The target is UPF0248 protein ENU69_11220, from a Candidatus Bathyarchaeota archaeon.

Target sequence: MGRLRIRDILNEIKWSGKYRISDIEIYFISRDHRNNVEKVLFTDISELRPGSIIIRKNHEEKYIPHHRIVRIAKISGEVIWSKQST

Starting nanobody (VHH), numbered sequentially along the chain: QVQLQESGGGLVQAGDSLRLSCAASGRTSSIFSMGWFRQAPGKEREFVAGILFDKDSTHYADFVKGRFTISRDNVKNTVYLQMNSLKPEDTAVYYCAADSNYKTITSESDVDYWGQGTQVTVSS

Predicted starting complex, target first:
Amino acid sequence: MGRLRIRDILNEIKWSGKYRISDIEIYFISRDHRNNVEKVLFTDISELRPGSIIIRKNHEEKYIPHHRIVRIAKISGEVIWSKQST
Amino acid sequence: QVQLQESGGGLVQAGDSLRLSCAASGRTSSIFSMGWFRQAPGKEREFVAGILFDKDSTHYADFVKGRFTISRDNVKNTVYLQMNSLKPEDTAVYYCAADSNYKTITSESDVDYWGQGTQVTVSS
Repeated sequence: MGRLRIRDILNEIKWSGKYRISDIEIYFISRDHRNNVEKVLFTDISELRPGSIIIRKNHEEKYIPHHRIVRIAKISGEVIWSKQST
Repeated sequence: QVQLQESGGGLVQAGDSLRLSCAASGRTSSIFSMGWFRQAPGKEREFVAGILFDKDSTHYADFVKGRFTISRDNVKNTVYLQMNSLKPEDTAVYYCAADSNYKTITSESDVDYWGQGTQVTVSS
């Protein structure tokens, strides 16, 4: 098995007990500018879907498809998952 | 936020090699690209080399192509500039640069964070 699918990593982060989820950030490409990166905290996720995540922040929901996610990392800089293989 | 620390500069003779290092610390999870610039006395700071981490895509200024190589440590937030066949014209302060956009750095306007610089002096 090569690297885990992003769905599997997100579920591992959520349910495995291995992670301090308050220290985890998710980076995704802006819809409007493909070079721009936005970030959210893992704790901002309200729902993990098979092909996307739902982010709830400031009473707004945002749908982020998995293909826009480029990095999942700890605030310390440790990368948990990236779109390109290591 | 993000701090950059260069090392590896010094005084060498023409034809020698040097390897510069730049370590990033702080909130480095947001850094997607790093690069090197240099500034000789009385000149504007100029781009040398850049690397986009997730694709390992590299770019070099025309004047250094073939002599310098940018690389990174996959585990550490560190980039290197291997400088071979050094010339007196390469004498400059070399600055590490980092950016949080998903593209390779090629100009100063692409840079979010700067290091303090390390002096490279090449004597004839």

All structures and effects on binding described here are computed, and none is measured by experiment.

## Variant 1: S30L and F32Q

What S30L and F32Q do to predicted binding is weaken it. In the starting CDR1, S30 lies against target Y27 and hydrogen-bonds to it through the backbone, while F32 sits among target strand residues Y27, V37, V70 and R71. Glutamine is probably a poor substitute for a ring on this largely nonpolar patch, but the variant has no reliable modelled position, so its contacts are unknown. The starting design remains the baseline.

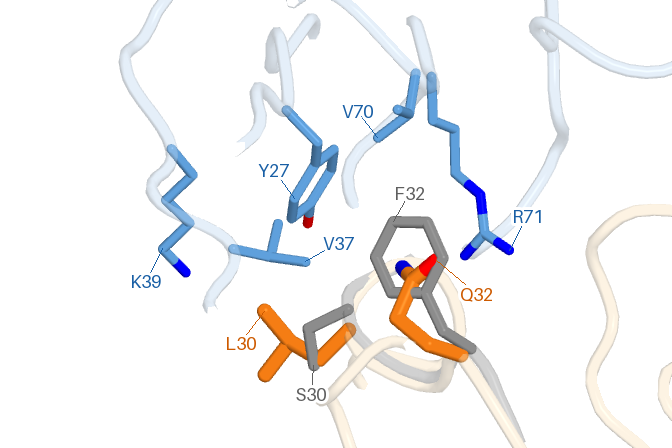
F32Q and S30L overlaid on the baseline pose, with old side chains gray, new ones orange and target Y27, V37, V70 and R71 blue. Throughout, dashed lines are the polar contacts of just the one model drawn; the text goes by what most predictions agree on, which may be fewer bonds.

## Variant 2: G26S and I31L

Modelled against the target, G26S with I31L shows a loss in affinity. In CDR1, G26 only grazes target S76, and the I31 backbone hydrogen-bonds to target R71. Leucine could offer the same backbone bond, so a change in loop shape is possible, but the variant's placement is too uncertain to tell. Neither replacement is kept.

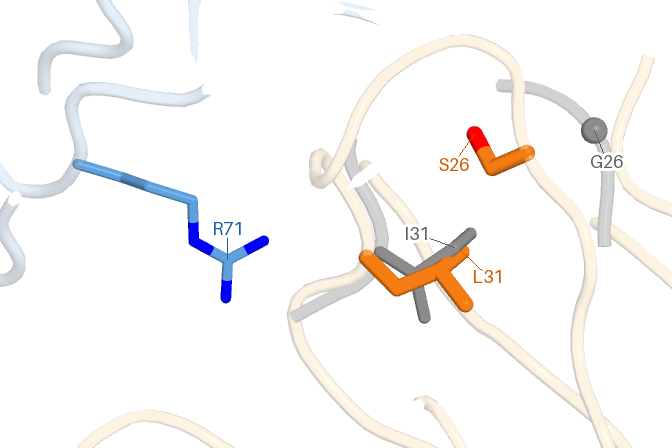
I31L and G26S overlaid on the baseline pose, beside target R71.

## Variant 3: S30W and S100M

Under S30W and S100M, interaction with the target is predicted to be disfavoured. Binder S30 rests on target Y27, and S100 in CDR3 brushes target V37. Two much larger side chains may crowd these sites, although no dependable arrangement emerges to confirm it. Both serines stay.

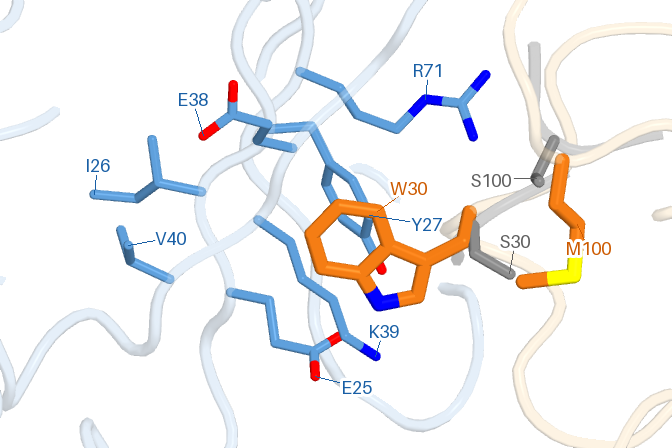
S30W and S100M superposed on the baseline pose, near target E25, Y27, K39 and R71.

## Variant 4: F32D and D54Q

Following F32D and D54Q, the complex is computed to be less stable. Aspartate puts a charge where the F32 ring covers target Y27, V37 and V70, and glutamine removes the CDR2 charge that forms a salt bridge with target R71. Either could be costly, and the new contacts cannot be assigned. The baseline stands.

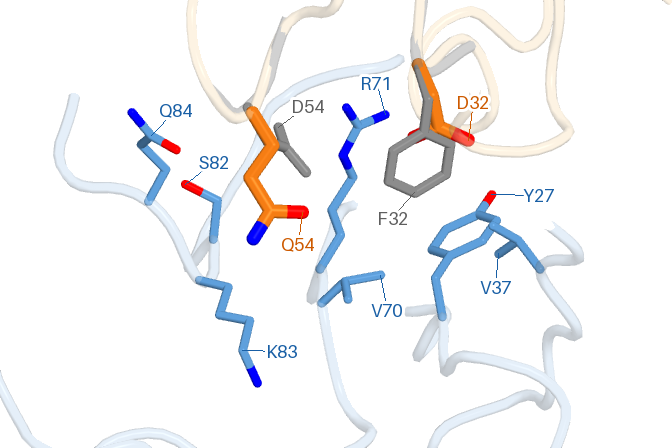
F32D and D54Q overlaid on the baseline pose, with target Y27, V37, V70 and R71.

## Variant 5: F32Y and D54L

The predicted outcome of F32Y and D54L is a loss of binding. Tyrosine keeps the ring but brings a hydroxyl to the patch around target V37 and V70, while leucine cannot pair with the charge of target R71. With two changes and no trustworthy pose, we cannot say whether tyrosine alone is tolerated. Both are dropped.

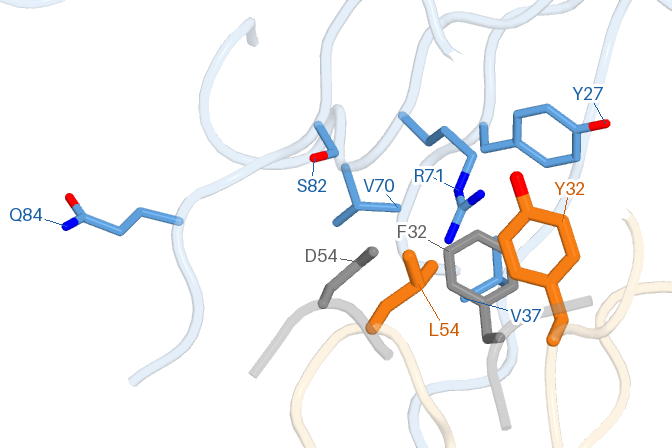
D54L and F32Y with target Y27, V37, V70 and R71.

## Variant 6: D54L and K55G

Together, D54L and K55G weaken predicted binding. These CDR2 replacements remove the salt-bridge partner of target R71 and a lysine that just reaches target Q84. Losing the bridge may matter in this background, but glycine also loosens the loop, and the uncertain placement leaves the cause open. The baseline is unchanged.

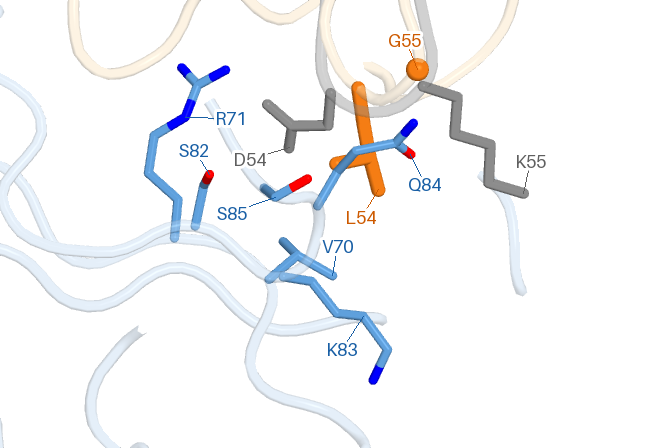
D54L and K55G superposed on the baseline pose, near target R71, S82, K83 and Q84.

## Variant 7: D99H and N101L

Modelled against the target, D99H with N101L shows a large gain in affinity. In CDR3, position 99 makes no consistent target contact before or after. Binder N101 skims target N35, N36 and V37, and leucine skims only the two asparagines, so the contacts do not explain the gain. A better-shaped CDR3 is one possibility, with neither replacement separable from the other. Both enter the baseline.

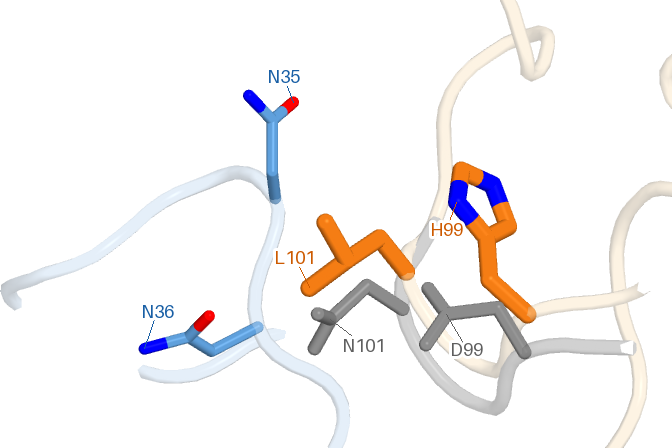
N101L and D99H with target N35 and N36.

## Variant 8: K55Y and L101S

With K55Y and L101S, the interaction is expected to be disfavoured. Binder K55 now lies against target S85, and tyrosine lies against target Q84 instead. Serine at 101 keeps a faint contact with target N35 but loses N36. Added packing elsewhere, of binder S29 on target G77 and binder Y102 on target N35, does not compensate. Leucine's bulk may be useful, though the tyrosine could also be responsible. Neither is kept.

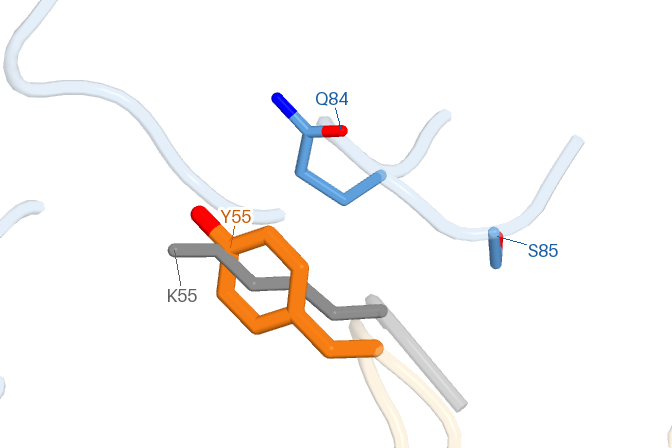
K55Y beside target Q84 and S85.

## Variant 9: F32K and K103N

Following F32K and K103N, the modelled complex is far less stable. The binder gives up its ring on target Y27, V37, V70 and R71, along with the CDR3 lysine that lies against target N35. No convincing pose results, but a positive charge on a nonpolar patch next to an arginine is a likely liability. The baseline holds.

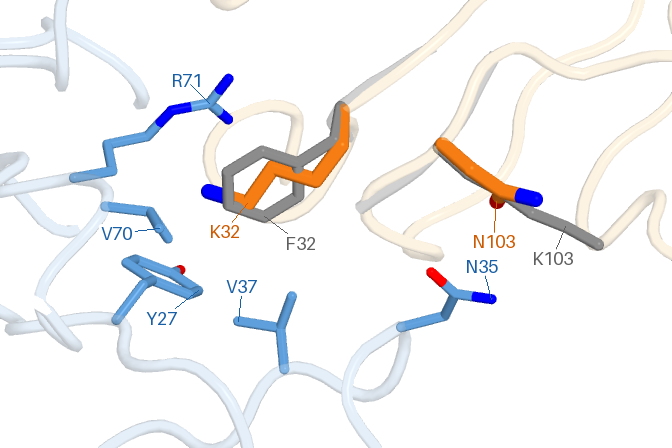
F32K and K103N overlaid on the baseline pose, with target Y27, N35, V37, V70 and R71.

## Variant 10: G26L and S29L

The computed outcome of G26L and S29L is a large loss of binding. Binder G26 has no lasting contact here, whereas S29 hydrogen-bonds to target E25 and Y27 and, through its backbone, to R71. Leucine may be too bulky at 29, or may restrict CDR1 at 26; the variant cannot be placed well enough to decide. Both are discarded.

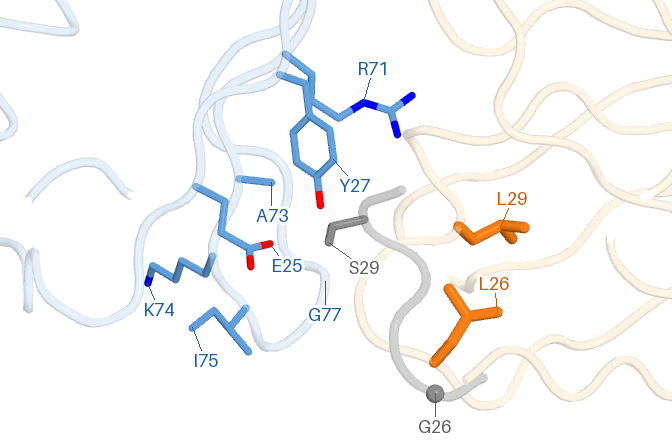
S29L and G26L superposed on the baseline pose, near target E25, Y27, R71 and A73.

## Variant 11: S30N and Y102W

What S30N and Y102W do to predicted binding is weaken it sharply. Binder S30 leans on target Y27, while Y102 in CDR3 fits against target I29 and V70 and pairs its backbone with that of target N35. A larger indole might upset both the fit and the pairing, but the new geometry is unresolved and asparagine may contribute. The baseline stays.

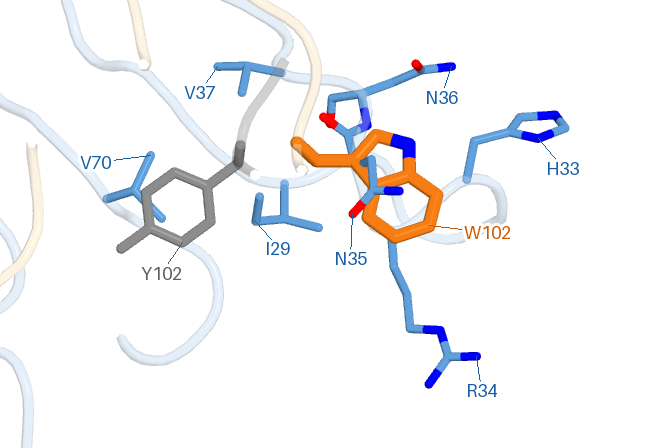
Y102W overlaid on the baseline pose, with target I29, N35, V37 and V70.

## Variant 12: S29K and Y102R

Against the target, S29K with Y102R gives a large loss in computed affinity. Long cations replace the small hydroxyl beside target E25 and Y27 and the ring on target I29 and V70. Crowding at the first site and charge against hydrophobic residues at the second are plausible causes, without a reliable pose to check. Neither is retained.

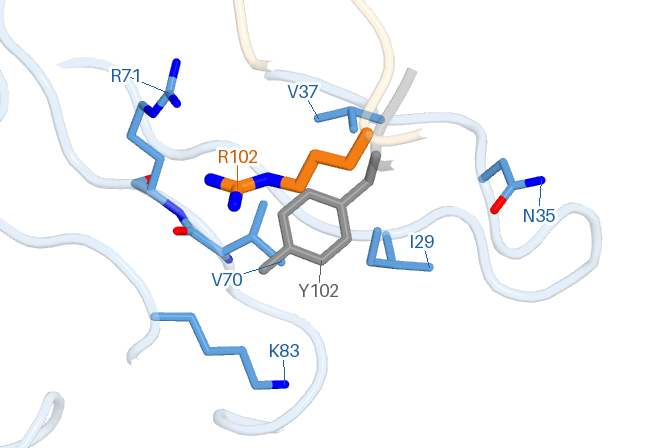
Y102R superposed on the baseline pose, near target I29, N35, V70 and R71.

## Variant 13: S29G and T104V

Under S29G and T104V, interaction with the target is predicted to be favoured. Glycine loses the hydrogen bonds to target E25 and Y27 and the packing on Y27, keeping only the backbone bond to target R71. Position 104 in CDR3 has no persistent target contact either way. The contacts do not account for the gain, but they suggest the serine hydroxyl is dispensable. Both replacements are carried forward.

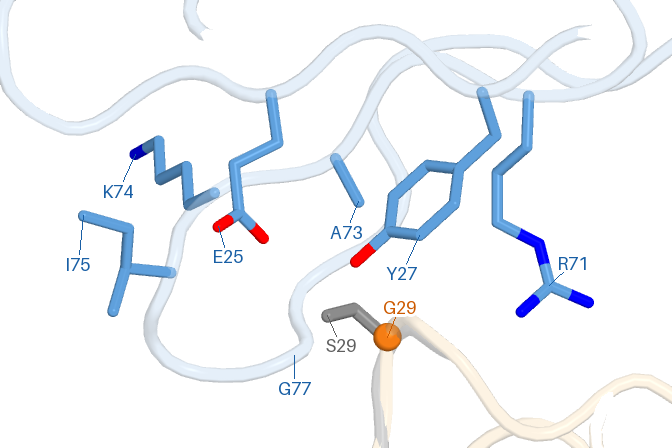
S29G with target E25, Y27, R71 and A73.

## Variant 14: G29T and K55G

Following G29T and K55G, the modelled complex is more stable. Threonine keeps the backbone bond to target R71, restores a hydrogen bond to target Y27, and nestles against target Y27, A73 and G77. Its hydroxyl and methyl appear well suited to this small site, although K55G may share the credit.

In CDR2, position 55 trades a glancing contact with target S85 for similar ones with K83 and Q84. Binder D54 loses its salt bridge to target R71 and its packing on target S82, so the bridge seems unnecessary in this background. This variant becomes the baseline.

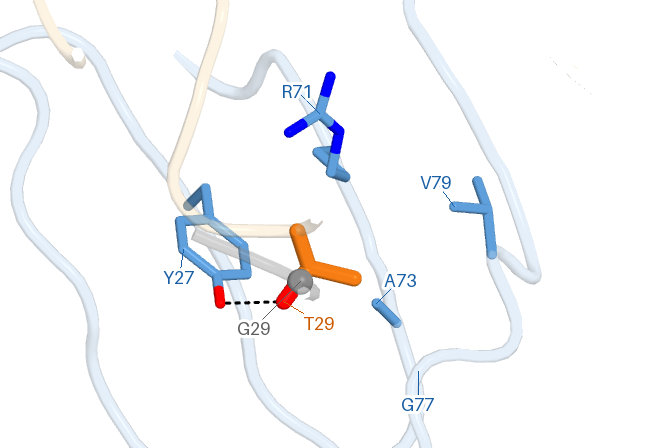
G29T with target Y27, R71, A73, G77 and V79.

## Variant 15: F53Y and K103H

The predicted outcome of F53Y and K103H is a large loss of binding. In CDR2, F53 lightly touches target R71 and K83, and tyrosine settles more firmly on R71. Histidine at 103 lies against target N35, as lysine does. These contacts offer no clear explanation for the loss, and the baseline is kept.

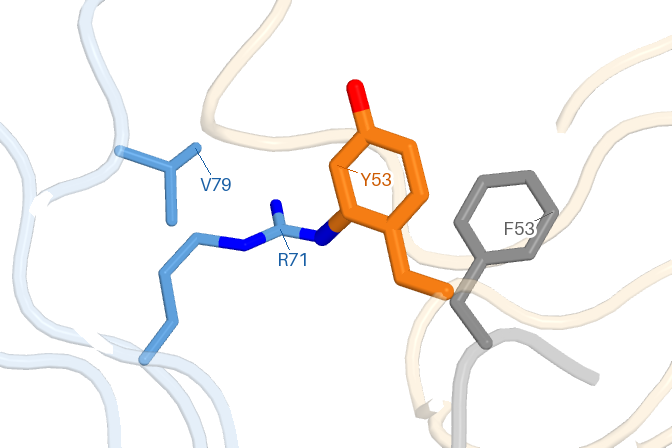
F53Y beside target R71 and V79.

## Variant 16: R27N and S100T

Together, R27N and S100T weaken predicted binding. Binder R27 in CDR1 sits near the like charge of target K39; asparagine removes that apparent repulsion but finds no regular contact. Threonine at 100 brushes target N35 as well as V37. Both changes look harmless, so the contacts leave the result unexplained. Neither is adopted.

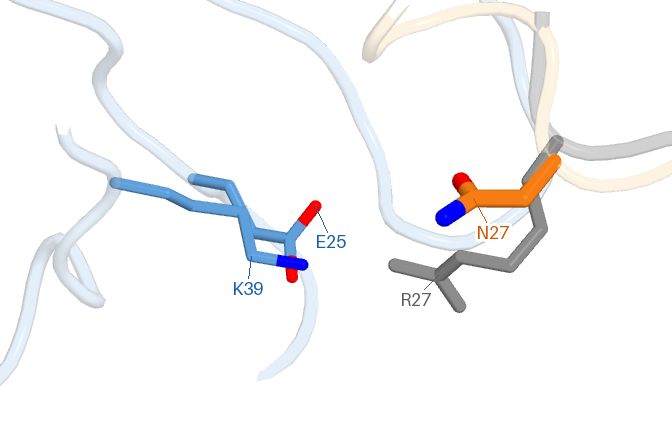
R27N with target E25 and K39.

## Variant 17: R27K and G55S

Modelled against the target, R27K with G55S shows a loss in affinity. Lysine gains a salt bridge to target E25 while staying close to target K39. Serine at 55 still grazes target Q84 but no longer K83. Perhaps CDR2 benefits from glycine's backbone freedom, or arginine has a role these contacts miss. The baseline remains.

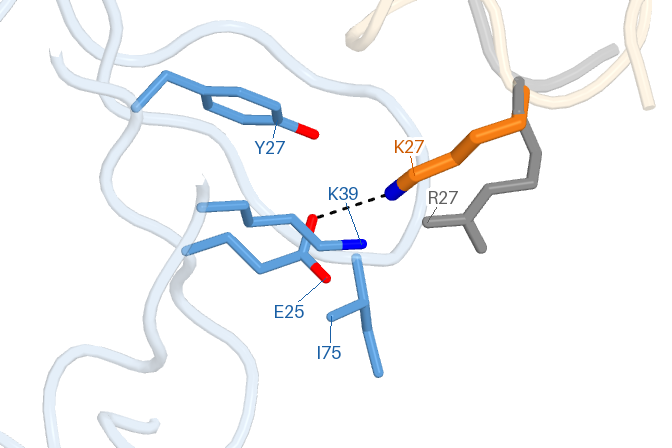
R27K with target E25, Y27, K39 and I75.

## Variant 18: L101T and K103Y

With L101T and K103Y, the interaction is expected to be strongly disfavoured. In this baseline L101 rests against target N35 and N36, whereas threonine reaches only N35. Tyrosine at 103 exchanges lysine's packing on target N35 for marginal contacts with R34 and N35.

Binder D54 gains packing on target K83, and binder Y102 gains a backbone hydrogen bond to target N35. Poorer side-chain coverage of the target's asparagine loop may outweigh these gains. Both replacements are dropped.

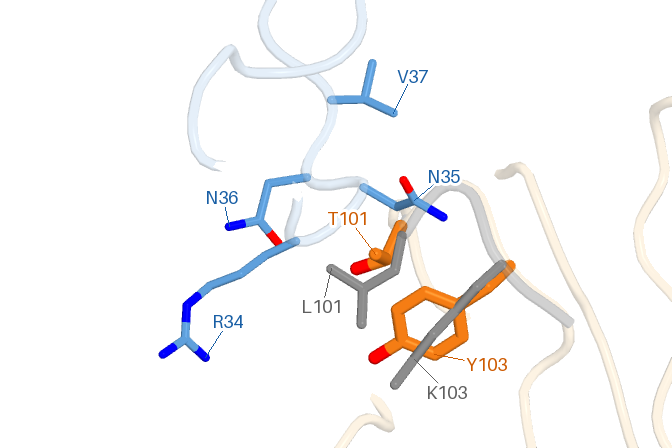
L101T and K103Y with target R34, N35, N36 and V37.

## Variant 19: D54Q and G55P

Following D54Q and G55P, the complex is computed to be far less stable. Both original residues only skim target K83 and Q84. Glutamine now hydrogen-bonds to target R71 and meets S82, and proline lies against target S85. The closer contacts do not explain the loss; proline may constrain a CDR2 backbone that glycine leaves free. Neither is kept.

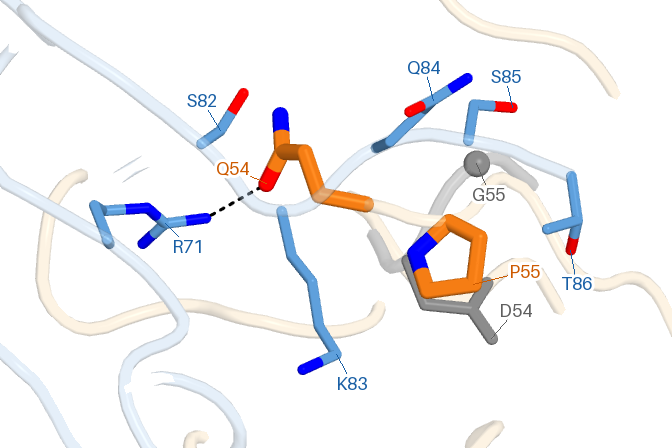
D54Q and G55P with target R71, S82, K83, Q84 and S85.

## The resulting design and what the target favours

The best design is variant 14, which carries S29T, K55G, D99H, N101L and T104V relative to the start. It is predicted to bind far better than the starting nanobody, with moderate confidence in the modelled interface.

Final sequence: QVQLQESGGGLVQAGDSLRLSCAASGRTTSIFSMGWFRQAPGKEREFVAGILFDGDSTHYADFVKGRFTISRDNVKNTVYLQMNSLKPEDTAVYYCAAHSLYKVITSESDVDYWGQGTQVTVSS

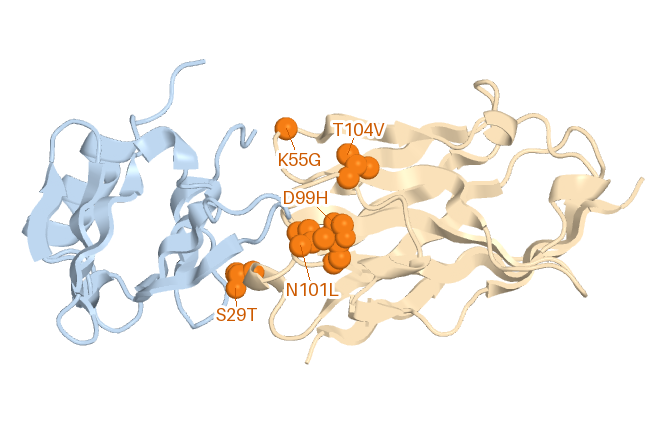
The whole final complex, with the target pale blue, the binder pale orange and side chains that differ from the start as orange spheres.

The predictions favour two aromatic binder residues on the target's strands: F32 against Y27, V37, V70 and R71, and Y102 against I29, V37 and V70. Backbone hydrogen bonds accompany them, from binder T29 and I31 to target R71 and from binder Y102 to target N35. Binder position 29 suits a small residue, with threonine supplying both packing and a hydrogen bond, and position 30 fares best as serine. On the target's N35 and N36 loop, the favoured binder side chains are L101 and K103. Binder H99, V104 and G55 belong to the improved combinations despite little or no target contact.

The predictions argue against polar or charged residues at binder position 32, bulk at 29 or 30, tryptophan or arginine at 102, and proline at 55. They also give little reason to chase salt bridges, since one variant improves while losing a bridge and another worsens while gaining one. Every variant changes two residues, so each of these preferences is an inference from paired replacements.